# Shaping a nanobody against HypC

The target is HypC, a small bacterial protein that helps hydrogenases mature. The site considered here spans several strands and adjoining loops, where aromatic and aliphatic side chains lie among polar and charged ones.

HypC sequence: MCLAIPGKIVEFEEKNGIRIGKVDFGGVTRQVFLDFVPEARVDDFVLVHVGFAISRLDEAEAERTYRALESMGVLDEEPGGGPGPEPDPTR

Starting nanobody, 117 residues: QLQLVESGGGLVQAGGSMRLSCAASGFTGNAVVGWHRQAPGKQRELVAKIAGNGPTVDDSVKGRFTISRDNTKNTVYLQMNSLKVEDTAVYYCAAAVIRGSKVEWYWGQGTQVTVSS

Structure prediction before any mutation:
Amino acid sequence: MCLAIPGKIVEFEEKNGIRIGKVDFGGVTRQVFLDFVPEARVDDFVLVHVGFAISRLDEAEAERTYRALESMGVLDEEPGGGPGPEPDPTR
Amino acid sequence: QLQLVESGGGLVQAGGSMRLSCAASGFTGNAVVGWHRQAPGKQRELVAKIAGNGPTVDDSVKGRFTISRDNTKNTVYLQMNSLKVEDTAVYYCAAAVIRGSKVEWYWGQGTQVTVSS
């Protein structure tokens, strides 16, 4: 099961027509597809699920979401990354 | 290994329609899939992309081309209507895949679309 984790866009680029952001999840950064949130810019907060930003959040929304996840003890998973790699070489 | 195989190209009269298919095999994880084209003497350009469940097409083909995905078949389609001579190009399927902290790009070998007047 993958959770949606809030993070802050710290930079982005467009390559081959695809918007990719570097998103900070409280000190950990990951590459994230931004194509679902065309209005997102550097310094915006986004909710990230399985490597995709799915919505933009204001700072208060991001803080509330982060606190909720923290209180549930679920922030020890890889932020926004989804399930780990499968060992099966056919995938 | 992720592989992308295009099919459906060929010769078509101006005003006609054509559907391209991009079959992805070995694909796992999160991806954005798109169709690009390269006309003779021109740079490769994005035509349409689909990310998750939300398609986007380039403004130059808006209203004429539609991109869709069948996840049960791991196939992405480009429906091209009202074709113009200017649409003549090699069409490439491409995928951007996040693997860990890196974005990897995969390209098909291309399929020729020729629109005759």

All structures and binding changes here are computed, not measured, and reflect how a structure prediction rates each variant's interface. Numbering runs sequentially along each chain rather than by an antibody scheme. Residues belong to the binder unless assigned to HypC or the target. Each design is built from and compared with the incumbent, the best design so far.

## The CDR loops against the hydrophobic face

Problem 1. A96 in CDR3 rests against target F33. Would A96F strengthen the predicted grip?

Solution. No, the predicted grip weakens, and alanine stays. The variant has no reliable modelled placement. A phenyl ring probably needs more room than this spot offers.

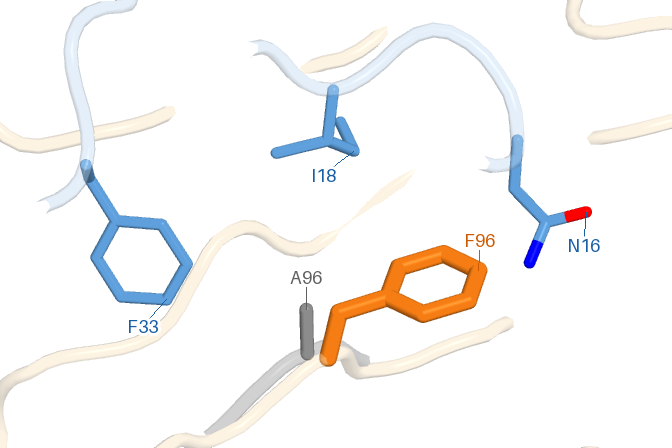
A96F overlaid on the earlier pose, with the old side chain gray, the new one orange, and target N16, I18 and F33 blue. Only one of the repeated predictions is pictured each time, with dashes for its possible hydrogen bonds; a bond that most other predictions lack is treated as absent in the text.

Problem 2. G52 in CDR2 grazes target F36 and F52. Does G52I reduce the predicted affinity?

Solution. No, predicted affinity seems steady, and the incumbent stays. The variant's position is too uncertain to tell whether isoleucine reaches either ring.

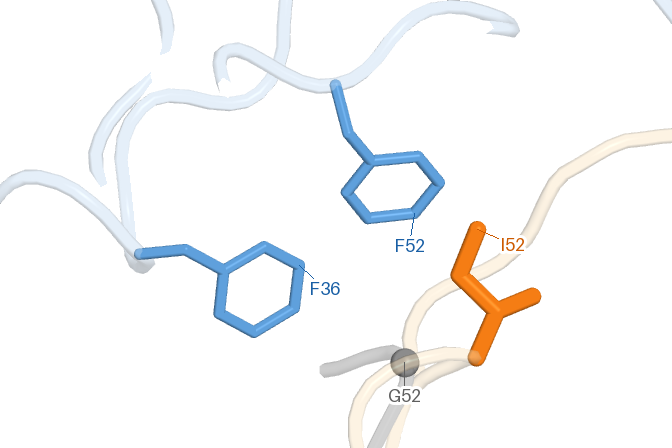
G52I beside target F36 and F52.

Problem 3. K49 in CDR2 hydrogen-bonds to the backbone of target G17, lies against target I18 and D35, and forms a salt bridge with the latter. S101 in CDR3 brushes target Q31. Would you keep or drop a design with K49S and S101Q?

Solution. Drop it; predicted binding suffers, and no clear pose emerges. Serine is short and uncharged, so losing the salt bridge is a plausible cause, though S101Q may contribute.

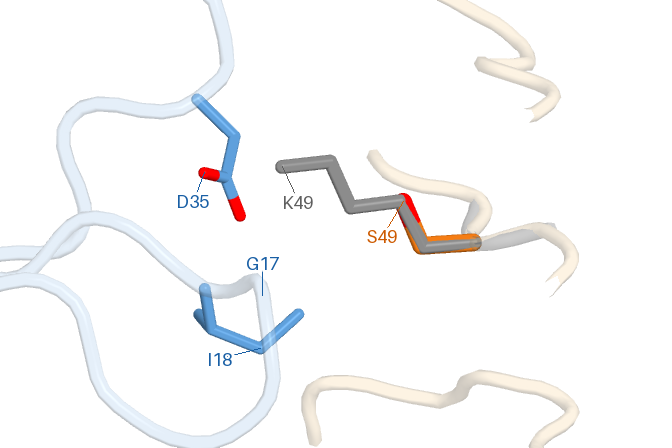
K49S overlaid on the earlier pose, near target G17, I18 and D35.

Problem 4. K49 holds target G17 and D35, A51 in CDR2 meets target F36 and F52, A96 meets target F33, and W105 in CDR3 covers target K15, N16 and I18. What do K49I, A51L, A96M and W105H together do to predicted affinity?

Solution. They lower it, leaving no dependable model of the complex. The design removes a charge, enlarges both alanines and shrinks an aromatic ring, any of which could spoil the fit.

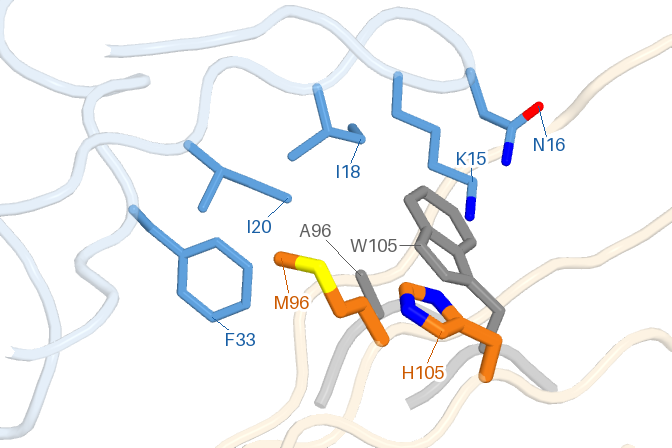
W105H and A96M overlaid on the earlier pose, with target K15, N16, I18, I20 and F33.

Problem 5. N30 in CDR1 touches target V50 and hydrogen-bonds to its backbone. Would N30H strengthen the modelled grip?

Solution. No, predicted binding stays roughly where it was, and asparagine remains. Histidine still touches target V50 but makes no hydrogen bond, suggesting that the bond adds little.

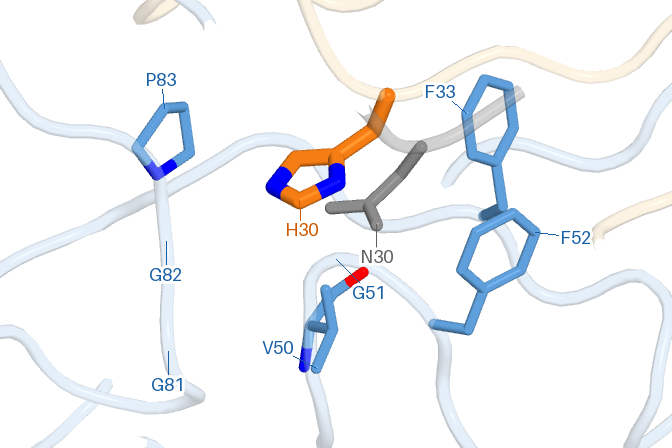
N30H near target F33, V50, G51 and F52.

Problem 6. I98 in CDR3 lies across target Q31, V32 and F33, while S101 skims target Q31. K49 pairs with target D35, and W105 covers target K15, N16 and I18. Do K49Y, I98D, S101R and W105A reduce the predicted affinity?

Solution. Yes, it seems to decrease, and the binder cannot be placed with confidence. Putting a carboxylate against a hydrophobic surface, removing the lysine's charge and deleting a large ring are all plausible costs, but they cannot be separated here.

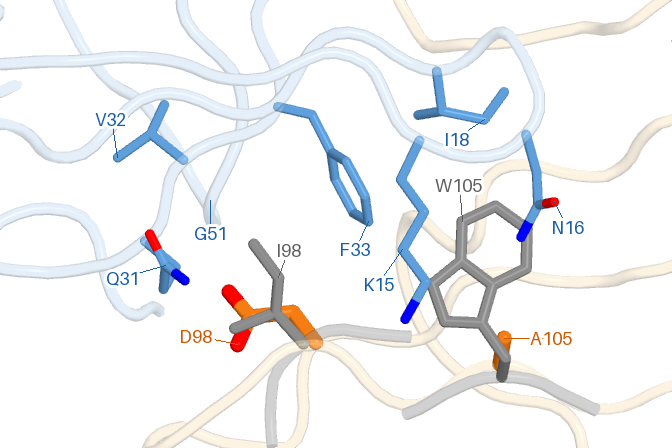
W105A and I98D overlaid on the earlier pose, with target K15, N16, I18, Q31, V32 and F33.

Problem 7. In CDR1, binder V32 sits against target F33 and F52, which A31 only just reaches. Would you keep or drop a design with A31V and V32Y?

Solution. Drop it; computed binding suffers, and the starting design remains the incumbent. Both side chains grow and may crowd the target's rings, although the pose is too uncertain to show this.

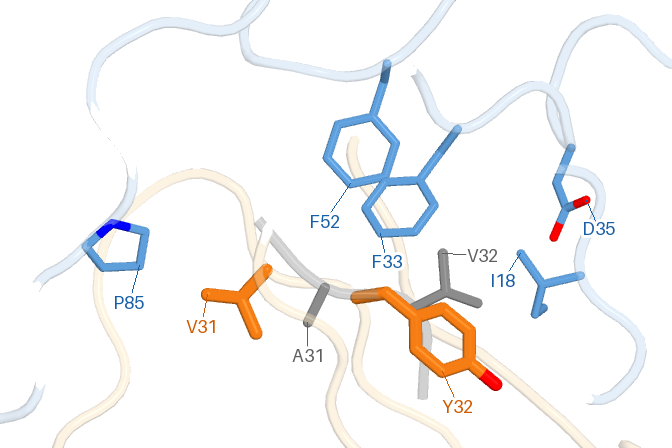
V32Y and A31V near target I18, F33, D35 and F52.

## The aromatic rim and the target's tail

Problem 8. G54 in CDR2 makes glancing contact with target F36. What does G54L do to predicted affinity?

Solution. It raises it greatly, and this design becomes the incumbent. L54 now presses against target F36. Elsewhere, A51 gains contact with target D35 and I98 with target G51, while N30 loses its hydrogen bond and K49 keeps its salt bridge with less packing. Leucine probably helps by burying an aromatic surface that glycine leaves exposed.

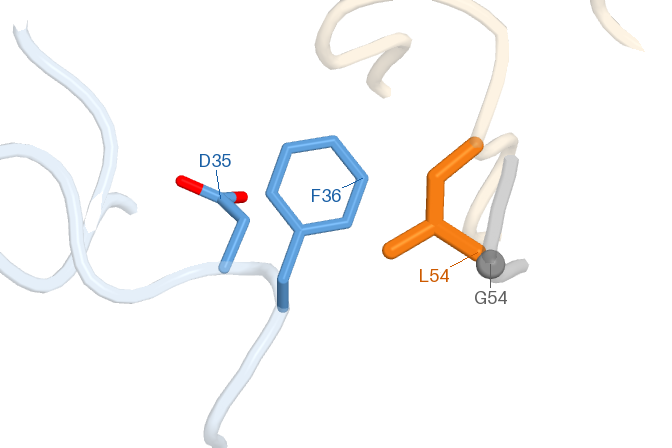
G54L beside target D35 and F36.

Problem 9. Binder V32 now nestles among target I18, F33 and F52, while N53 in CDR2 has no lasting contact. Would V32L with N53R strengthen the predicted grip?

Solution. No, the predicted grip weakens, and neither is kept. L32 trades target F52 for D35, and R53 merely grazes target D88. New contacts elsewhere, including a backbone hydrogen bond from G100 to target Q31, do not compensate. Valine may fit the aromatic patch better, but the arginine could also be responsible.

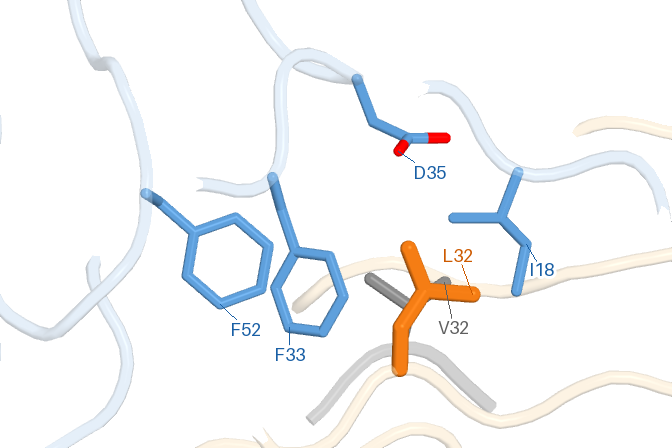
V32L among target I18, F33, D35 and F52.

Problem 10. F27 in CDR1 brushes G84 in HypC's tail, and N30 touches target V50. Do F27W and N30D reduce the predicted affinity?

Solution. No, it seems steady, so the incumbent stands. W27 rests on target P87, while D30 leaves target V50 and only skims target F33, F52 and G84. The tail is rich in glycine and proline and probably mobile, so touching it may earn little.

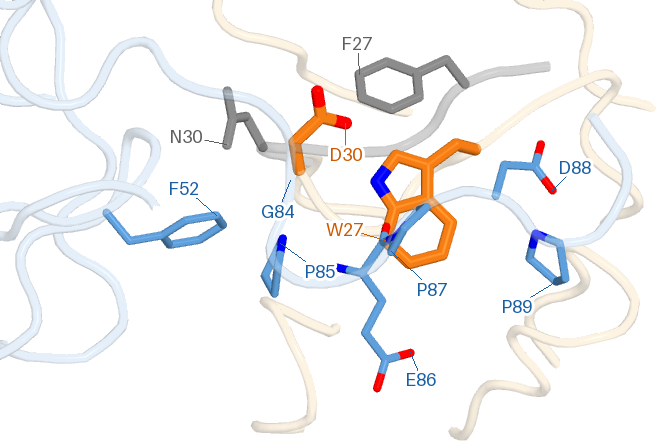
N30D and F27W with target F52 and the target's tail from G84 to P89.

Problem 11. N30 contacts target V50, and I98 contacts target V32, F33 and G51. Would you keep or drop a design with N30Y and I98L?

Solution. Either way; predicted binding doesn't shift, and the incumbent stays. Y30 keeps target V50 and adds G81, G82 and E86 of the target's tail. L98 exchanges target V32 for Q31, and S101 gains a backbone hydrogen bond to target Q31. Extra contacts evidently need not improve a prediction.

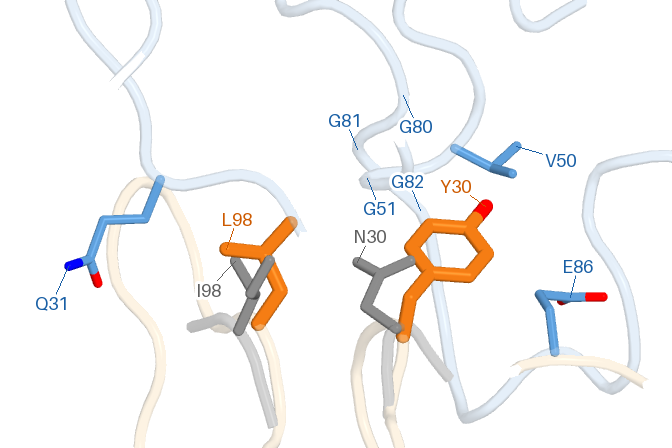
N30Y and I98L near target Q31, V50, G51, G81, G82 and E86.

## The target's K15 to I20 segment and its neighbours

Problem 12. In CDR3, G100 lightly touches target R30, and W105 covers target K15, N16 and I18. What do G100D and W105F do to predicted affinity?

Solution. They raise it, and both pass into the new incumbent. F105 covers the same residues as tryptophan, while D100 has no stable partner. S101 gains contact with target R30 and a backbone hydrogen bond with target Q31, V103 reaches target F33, and I98 lets go of target V32. Either the smaller ring or the loss of a flexible glycine may help CDR3 settle along the target's strand.

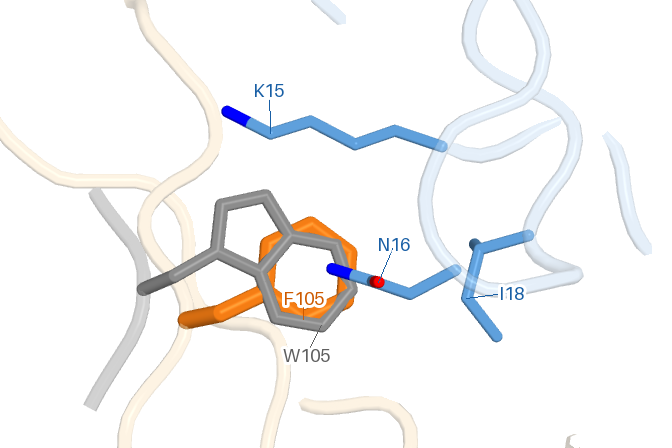
W105F against target K15, N16 and I18.

Problem 13. Binder V32 contacts target I18, F33 and F52, and A51 contacts target D35 and F52. Would V32Q with A51W strengthen the modelled grip?

Solution. No, the modelled grip weakens, and both are discarded. Q32 hydrogen-bonds to target D35 and keeps target F52, but loses target I18 and F33. W51 meets target F36 and F52. The binder shifts, and K49 loses its bond to target G17. The larger side chains seem to gain their contacts by disturbing the existing fit.

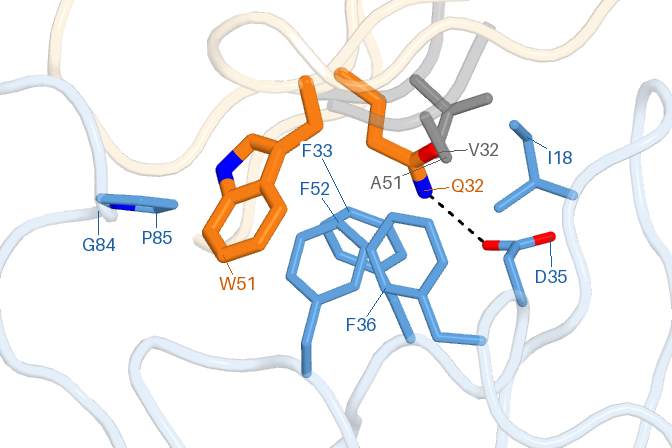
V32Q and A51W with target I18, F33, D35, F36 and F52.

Problem 14. N53 has no regular partner, and F105 lies on target K15, N16 and I18. Do N53E and F105Y reduce the predicted affinity?

Solution. Yes, it seems to decrease, so the incumbent stays. Y105 adds a hydrogen bond to the backbone of target K15 but loses target I18, while E53 still finds no partner. Satisfying the hydroxyl may pull the ring off a useful hydrophobic contact, though an effect of the glutamate cannot be excluded.

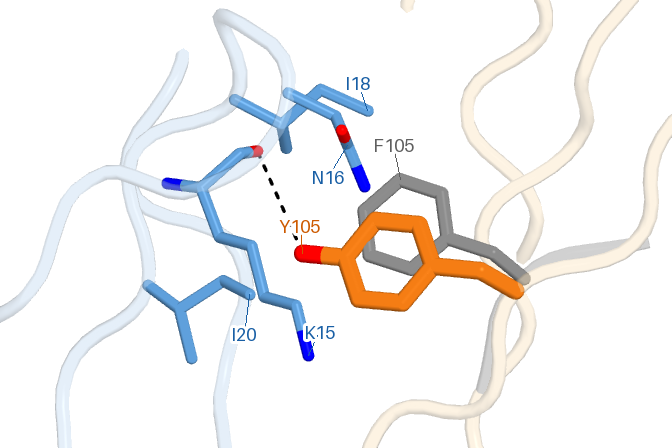
F105Y beside target K15, N16, I18 and I20.

## The strand edge and the aromatic patch

Problem 15. S101 and V103 both make backbone hydrogen bonds with target Q31. S101 also touches target R30, and V103 touches target I20 and F33. A51 meets target D35 and F52, and F105 covers target K15, N16 and I18. Would you keep or drop a design with A51S, S101D, V103P and F105R?

Solution. Drop it; predicted binding suffers badly, with no trustworthy pose. Proline lacks the backbone NH used in strand pairing, and arginine brings a positive charge near target K15. Both are likely suspects, but neither is tested alone.

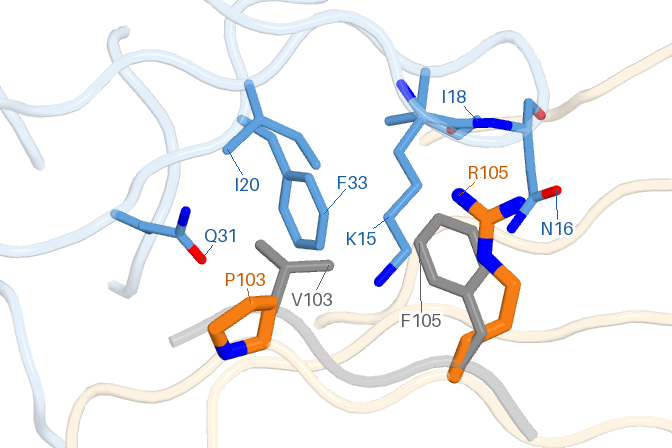
F105R and V103P overlaid on the earlier pose, with target K15, N16, I18, I20, Q31 and F33.

Problem 16. T28 in CDR1, and G52 and N53 in CDR2, have no persistent target contacts. S101 touches target R30 and pairs with the backbone of target Q31. What do T28I, G52L, N53D and S101G do to predicted affinity?

Solution. They raise it, and all four join the incumbent. L52 lies against target F36 and F52, D53 grazes target F36, and I28 stays free. G101 loses target R30 but keeps the backbone bond, which needs no side chain. L54 adds contact with target D35, and framework H36 swaps a hydrogen bond to target N16 for packing.

Covering the rings with L52 is an appealing explanation, but this design does not isolate it. Isoleucine at that position makes no difference in the starting design, so shape or surroundings may matter.

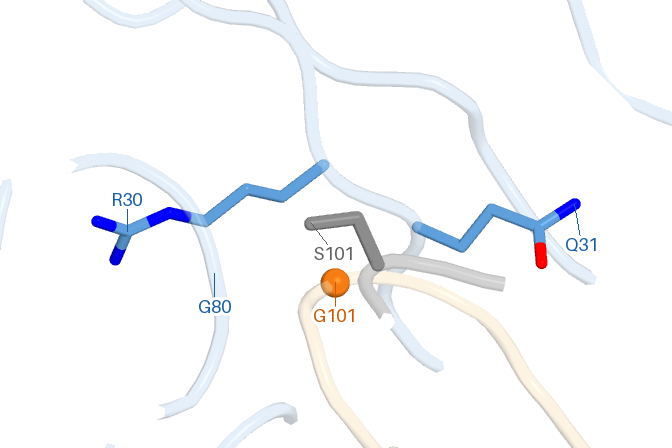
S101G near target R30, Q31 and G80.

Problem 17. N30 still rests on target V50. Would N30L strengthen the predicted grip?

Solution. No, predicted binding stays about level, and N30 is retained. Leucine makes the same contact, suggesting that this spot has little preference between polar and hydrophobic side chains.

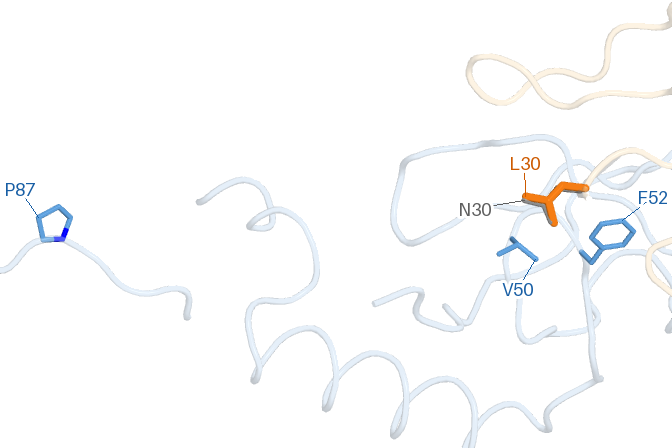
N30L near target V50, F52 and P87.

Problem 18. N30 touches target V50, and L52 touches target F36 and F52. Do N30L and L52M together reduce the predicted affinity?

Solution. No, it seems steady, and the incumbent is unchanged. Both new side chains keep the old partners. Flexible, hydrophobic methionine apparently covers the rings about as well as leucine.

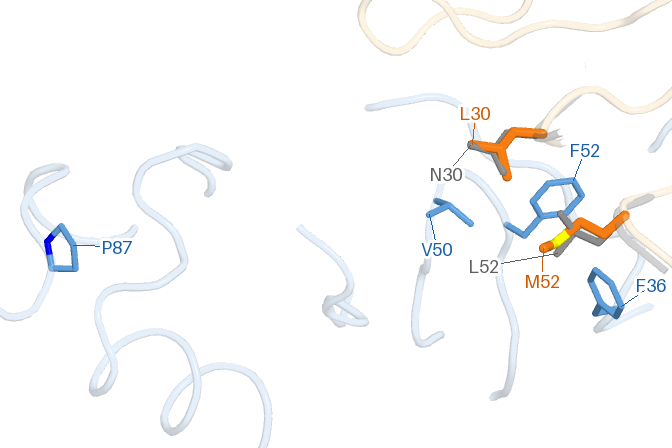
N30L and L52M with target F36, V50, F52 and P87.

## The whole interface

The best design overall comes from Problem 16 and is predicted to bind far better than the start, with a confidently modelled interface. It carries T28I, G52L, N53D, G54L, G100D, S101G and W105F.

Final sequence: QLQLVESGGGLVQAGGSMRLSCAASGFIGNAVVGWHRQAPGKQRELVAKIALDLPTVDDSVKGRFTISRDNTKNTVYLQMNSLKVEDTAVYYCAAAVIRDGKVEFYWGQGTQVTVSS

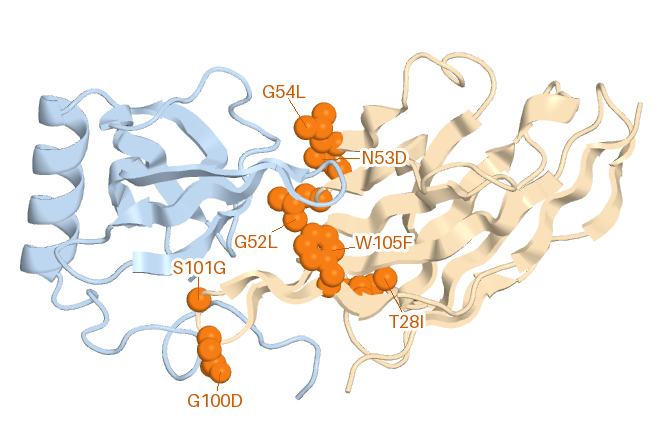
The final complex, with HypC pale blue, the nanobody pale orange, and side chains that differ from the start as orange spheres.

The predictions favor hydrophobic cover for target F33, F36 and F52, sized to the available space. Leucine at binder position 54 has the clearest support, since it brings a large gain by itself. Leucine or methionine suits position 52, and isoleucine or leucine suits 98. Binder V32, A51 and A96 appear best left small: every design that enlarges one fares worse, although only A96F is tested alone.

Around this patch, the predictions favor K49 reaching target D35 and the backbone of target G17, with framework H36, L46 and W107 resting against target N16 or G17. They favor phenylalanine at 105 over target K15, N16, I18 and I20, and a CDR3 backbone that pairs with target Q31 through positions 101 and 103, while V103 covers target I20 and F33.

Position 30 tolerates varied side chains, and reaching HypC's tail brings no predicted benefit. Judging from combined substitutions, the changes to avoid are removing K49, placing charge at 98 or 105, putting proline at 103, and giving up hydrophobic packing for a new hydrogen bond.